Interviewer: How does a nanobody grip a site that mixes exposed hydrocarbon, charged side chains and bare backbone? That is the problem posed by a helix and its neighboring loops on the CinA C-terminal domain-containing protein from Marispirochaeta.

The target sequence is: MNPAGLTVQSALRAGIMLAFAESCTGGLAGSMVTGIAGSSDVFWGSMVTYANDAKERVLGVSSIPDHGAVSEETVGAMAEGAIKLSGADAALAVSGIAGPGGGTPEKPVGTVWFAFRYREKMQTLKCVFSGKRGQVRHKAAAVALAGLANQIDGALLDTEWIADYTCY

The starting nanobody is: EVQLVESGGGVVQPGRSLRLSCAASGFTISSYFMSWVRQAPGKGLEWIGDIGKDGSTFYNPSLKSLVTISRDDSTNTLYLQMNSLRAEDTAIYYCAKYETKRGSVTVLWGKGTLVTVSS

Here is the predicted structure of the unmutated complex.
Amino acid sequence: MNPAGLTVQSALRAGIMLAFAESCTGGLAGSMVTGIAGSSDVFWGSMVTYANDAKERVLGVSSIPDHGAVSEETVGAMAEGAIKLSGADAALAVSGIAGPGGGTPEKPVGTVWFAFRYREKMQTLKCVFSGKRGQVRHKAAAVALAGLANQIDGALLDTEWIADYTCY
Amino acid sequence: EVQLVESGGGVVQPGRSLRLSCAASGFTISSYFMSWVRQAPGKGLEWIGDIGKDGSTFYNPSLKSLVTISRDDSTNTLYLQMNSLRAEDTAIYYCAKYETKRGSVTVLWGKGTLVTVSS
């Protein structure tokens, strides 16, 4: 399964533009998409807003004082900000705790929140991934891309990726 | 005079294989993102898979092990190989050419070829 391929193909069929708001993935989702032929016709870019201040300044996120950087509210705001900045039709946002540190009982290491925006519709997802920092980052990028494809198309999403993980 | 013409459909027994062709004229097939799509009786369109300009293929996960898309640039023809055919594969099969430009898409559809899987 190549989740970046699914995302690019869904966007090509729909004739839409994509933009990403990344944090813990550090640009991996954007990197994976640019590896797919045709991506330049549908991909606006990825904003890697790693620091809290970057999320606030670049994406207009205001939720961090009350909800933290890894929260439903924050990824929702990140996705909305990505749409506003880019004018894209669809966006993913991803923010999480890749480890080895930074976890809490409420948000253990491996916790990653996602937002998927397509036009006026927004969905969010939380997953808790196992593995080392690099594995968590890669799993998060893959889920972010597959989830965005599902938001756009719905009919072609291979849900096996989600079924292998603890997601809410 | 841009056209896509599918062929190779017909009646075939369950469990057999079938290869469909999509002959393109008026444009170079390797210059465009293309797909195979089907429509079973009483159902909506179902995307089978895509082939990019570089020849990379992506498939509907539910069909991934049953179909193969290929392209012959020397004959300007797109192919769909279908294996282990089932009654539920009965459908009209279309190829499609996409011209996607930032924020829009134009799709050229073929006329379709009917595949009936029946014992």

Designer: Every structure here is predicted, and every verdict on binding is calculated from those models, not measured. Numbering runs sequentially along each chain, without an antibody scheme.

At the start, binder F33, W47, F58 and Y98 lie along the target helix, between them covering G5, Q9, L12 and R13. Binder D50 forms a salt bridge with that arginine, and CDR3 reaches target G15, M17 and D41.

Interviewer: What happens with D54R in CDR2 and G103Y in CDR3 together?

Designer: That mutant underperforms the start in silico by a wide margin. Binder D54 rests against target A37, and G103 grazes target G15 and M17. With a charge reversed and a ring added, no reliable binding mode emerges, and the pair cannot tell us which substitution is responsible.

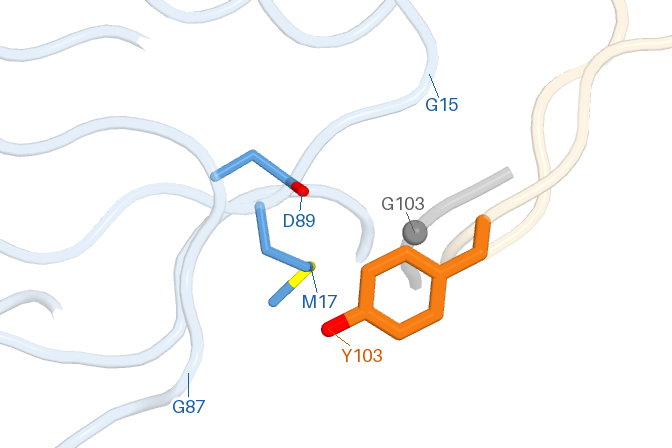
G103Y is shown with the old residue in gray, the new one in orange and target G15, M17, G87 and D89 in blue. The close-ups each come from a single predicted structure, whose polar contacts are dashed; the description keeps to bonds found in a majority of the models.

Interviewer: And G52M in CDR2 with V105Q in CDR3?

Designer: The calculation favors this mutant, which becomes the incumbent. Binder G52 has no consistent contact, whereas methionine reaches target V8 and Q9. Q105 keeps valine's contact with target G15 and adds hydrogen bonds to the backbone of L12 and R13, plausibly because an amide suits the free carbonyls at a helix end. Meanwhile, binder D50 loses its contact with target Q9, and S104 its backbone hydrogen bond to target G15. Both substitutions carry forward, and neither can take sole credit.

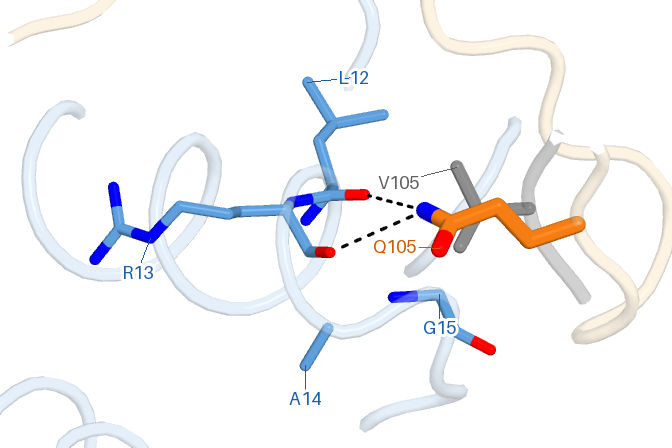
V105Q is shown with target L12, R13, A14 and G15.

Interviewer: What about G103Y alone, on that background?

Designer: It comes out about level with the incumbent, so glycine stays. The tyrosine settles against target M17, where glycine only skims G15, I16 and M17, but brings no predicted benefit. This casts suspicion on D54R in the earlier pair, although the background differs.

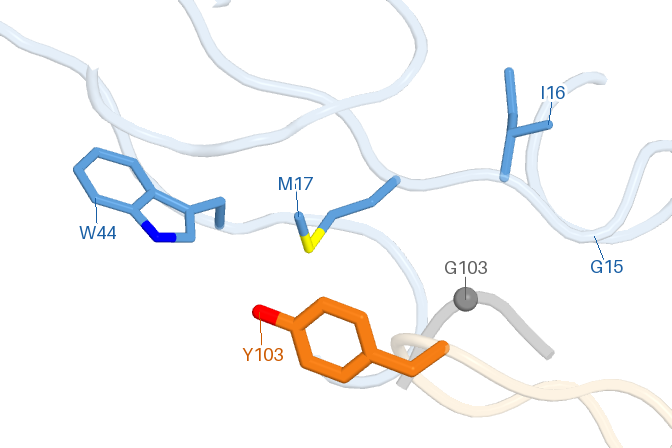
G103Y is shown with target G15, I16, M17 and W44.

Interviewer: How does Y98T, also in CDR3, fare?

Designer: It is strongly disfavored by the calculation. Binder Y98 lies against target R13, and the threonine mutant cannot be placed with confidence. An aromatic ring offers arginine a broad surface that a short, branched side chain probably cannot replace.

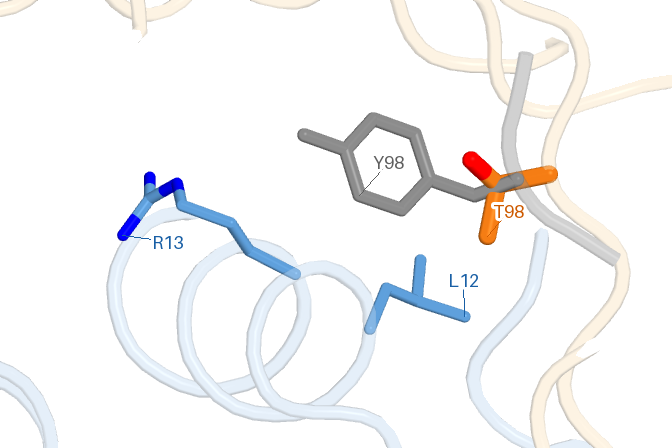
Y98T is shown with target L12 and R13.

Interviewer: What does F33Y do in CDR1?

Designer: It underperforms badly in silico. Binder F33 sits against target Q9, L12 and R13, and one added hydroxyl leaves the modelled complex uncertain. There may be no room at the ring's tip, or no partner for a buried polar group.

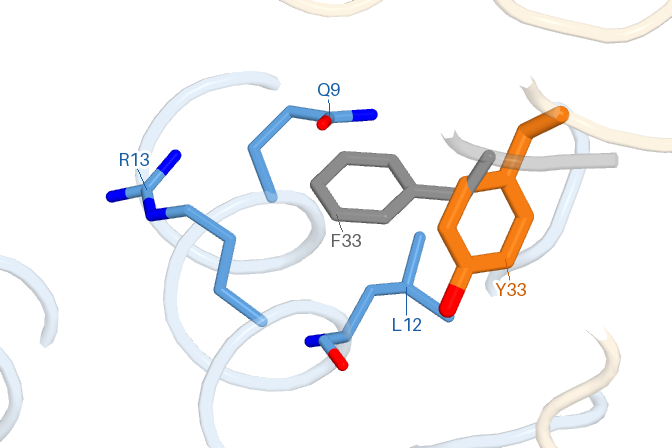
F33Y is shown with target Q9, L12 and R13.

Interviewer: And F58Q in CDR2?

Designer: The calculation disfavors it heavily. Binder F58 covers target G5, L6 and Q9, while the glutamine mutant has no dependable placement. A glycine leaves a flat patch on a helix, which likely suits a ring better than a flexible polar chain.

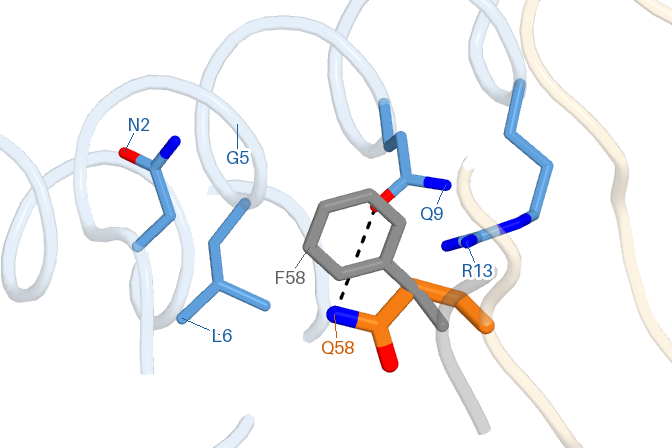
F58Q is shown with target N2, G5, L6, Q9 and R13.

Interviewer: Back in CDR1, what about F33S?

Designer: This mutant falls far below the incumbent in silico. The prediction settles on no clear arrangement, so I can only infer that serine is too small and polar to replace the ring against target Q9, L12 and R13.

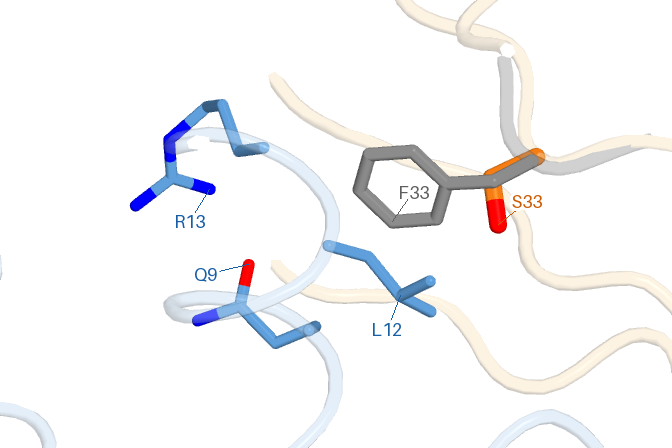
F33S, overlaid on the earlier design's pose, is shown with target Q9, L12 and R13.

Interviewer: How does D54W compare?

Designer: It is sharply disfavored by the calculation. In the incumbent, binder D54 only brushes target A37, yet tryptophan leaves no credible complex. So slight a contact does not explain the loss; perhaps aspartate helps shape the CDR2 turn.

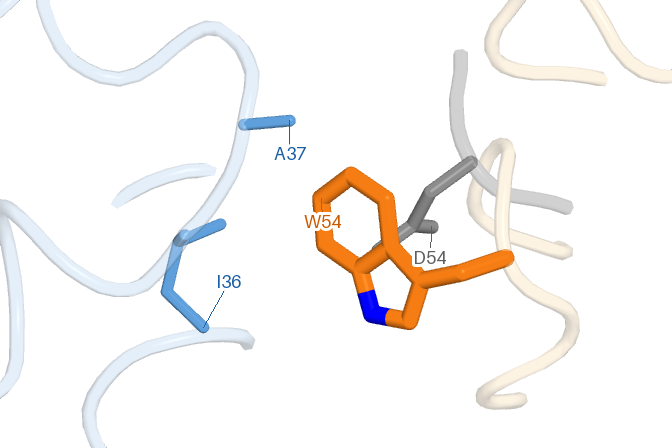
D54W is shown with target I36 and A37.

Interviewer: What comes of pairing R102K with G103I in CDR3?

Designer: The pair greatly underperforms in silico. Binder R102 lightly touches target M17 and D41, G103 is just as marginal, and the mutant's position is unresolved. Lysine keeps the charge, so the lost guanidinium or a branched residue stiffening the loop could matter, but the effects cannot be separated.

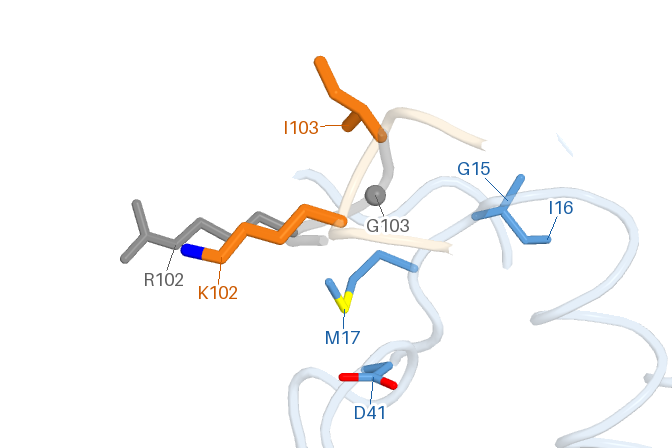
R102K and G103I are shown with target G15, I16, M17 and D41.

Interviewer: And F58L with G103T?

Designer: The calculation disfavors them by a large margin. No trustworthy interface remains to inspect. Leucine may cover target G5, L6 and Q9 less well than a flat ring, or threonine may distort CDR3 near target M17.

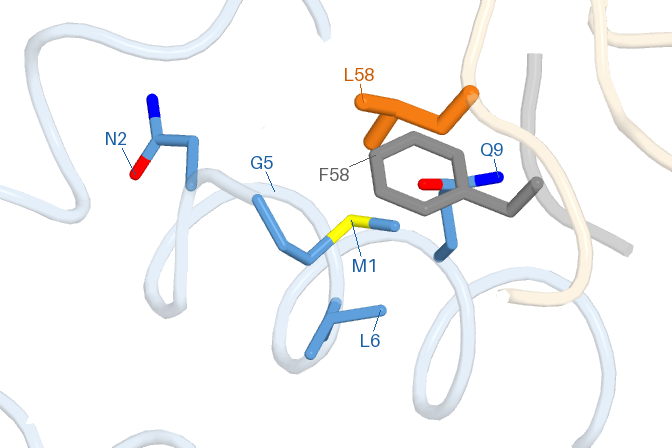
F58L is shown with target M1, N2, G5, L6 and Q9.

Interviewer: Where does F33V land?

Designer: Far behind the incumbent in silico. The ring's contacts with target Q9, L12 and R13 give way to an ill-defined complex. Valine is hydrophobic but short and branched near the backbone, so reach and shape appear to matter too.

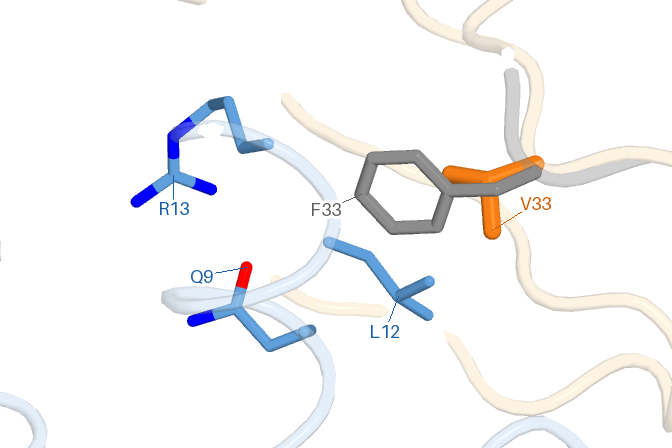
F33V, overlaid on the earlier design's pose, is shown with target Q9, L12 and R13.

Interviewer: What about D50Q, at the start of CDR2?

Designer: It underperforms severely in silico. Binder D50 makes the salt bridge to target R13, and the mutant lacks a convincing fit. Glutamine can hydrogen bond but is neutral, which suggests that the arginine needs a countercharge here.

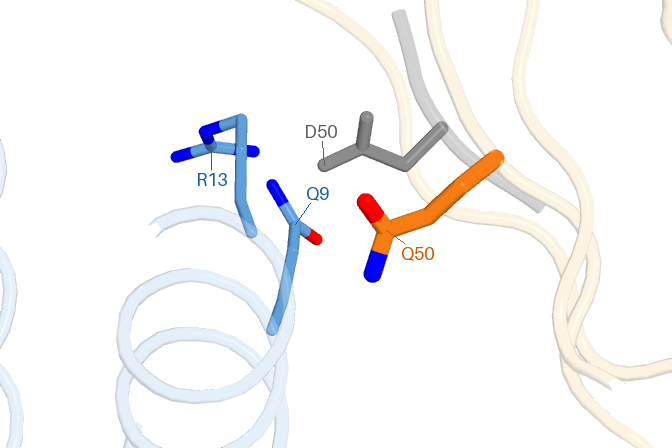
D50Q is shown with target Q9 and R13.

Interviewer: And nearby, M52F?

Designer: That is strongly disfavored by the calculation. Binder M52 nestles against target V8 and Q9, whereas phenylalanine leaves the docking in doubt. Methionine can bend to follow a helix surface, and a rigid ring may not fit the same space.

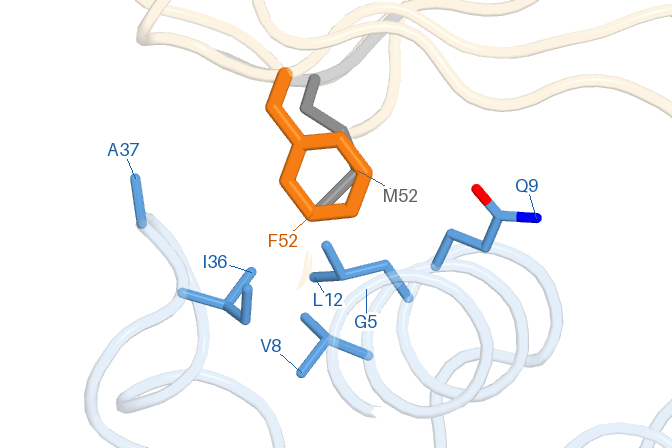
M52F is shown with target G5, V8, Q9, L12, I36 and A37.

Interviewer: What if D50Q comes with M52H?

Designer: The mutant again trails far behind in silico. It gives up both the charge facing target R13 and the flexible chain on V8 and Q9, and has no reliable geometry. Since D50Q alone causes a large drop, we learn only that histidine does not rescue it.

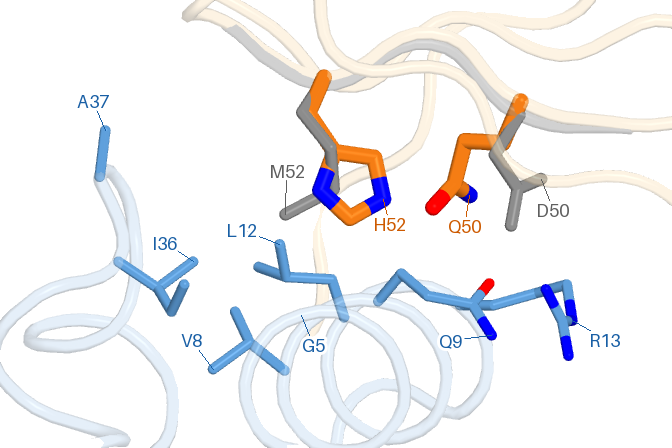
M52H and D50Q, overlaid on the earlier design's pose, are shown with target residues including V8, Q9, L12 and R13.

Interviewer: How does F58Y fare?

Designer: It outperforms the incumbent in silico and is carried forward. Binder Y58 covers the same target G5, L6 and Q9 as phenylalanine, so the contacts do not explain the gain. Tyrosine preserves the flat ring that glutamine and leucine lack, and its hydroxyl may suit a partly exposed edge.

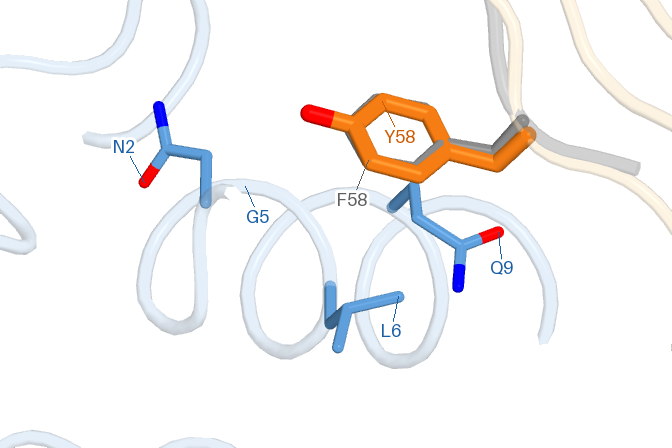
F58Y is shown with target N2, G5, L6 and Q9.

Interviewer: And F33L?

Designer: Favored by the calculation, it becomes the new incumbent. Leucine keeps the contacts with target Q9 and L12 but lets go of R13. Elsewhere, binder framework residue P61 now meets target L156 and L157, and binder K64 gains a salt bridge to target D158. My inference is that leucine has the nonpolar reach that serine and valine lack, while being compact enough, unlike phenylalanine or tyrosine, to let the nanobody settle differently.

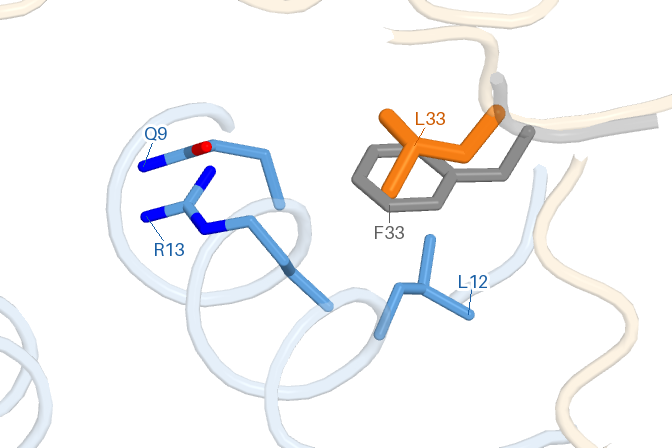
F33L is shown with target Q9, L12 and R13.

Interviewer: What does K53F do in CDR2?

Designer: It roughly ties with the incumbent in silico, so lysine stays. Binder K53 touches target A37, and phenylalanine extends that to L12 and G38. Touching more of the target does not necessarily improve predicted binding.

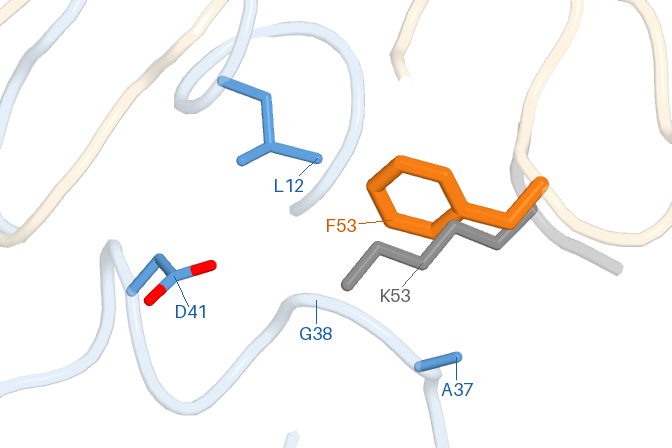
K53F is shown with target L12, A37, G38 and D41.

Interviewer: Which design ranks highest overall?

Designer: The one carrying F33L, G52M, F58Y and V105Q. It far outperforms the start in silico, and its interface is predicted with confidence.

Its sequence is: EVQLVESGGGVVQPGRSLRLSCAASGFTISSYLMSWVRQAPGKGLEWIGDIMKDGSTYYNPSLKSLVTISRDDSTNTLYLQMNSLRAEDTAIYYCAKYETKRGSQTVLWGKGTLVTVSS

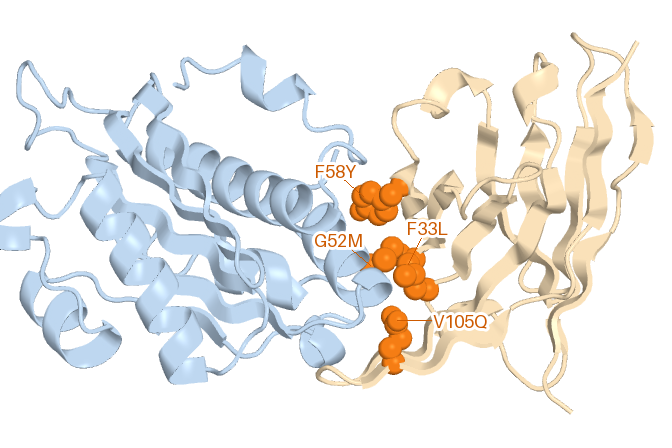
The whole final complex is shown with the target in pale blue, the binder in pale orange and the side chains that differ from the start as orange spheres.

Interviewer: So what does this target want from a binder?

Designer: The predictions favor a close fit along its helix. Target R13 is best served by an acid at binder position 50, with aromatic Y98 and W47 alongside. The stretch from target G5 to L12 suits a leucine at binder position 33, a flexible methionine at 52 and a flat ring at 58, preferably tyrosine. At the helix end, binder T100 and Q105 hydrogen bond to the backbone, though Q105 is only assessed together with M52. At the edges of the final model, binder R102 makes a backbone hydrogen bond with target D41, and binder K64 pairs with target D158.

On the binder, the calculations argue against neutralizing D50, removing the rings at 58 or 98, putting phenylalanine at 52 or tryptophan at 54, and using serine, valine or tyrosine at 33. Extra rings at 53 or 103 add contact without predicted gain, so the fit of each side chain appears to count for more than its size.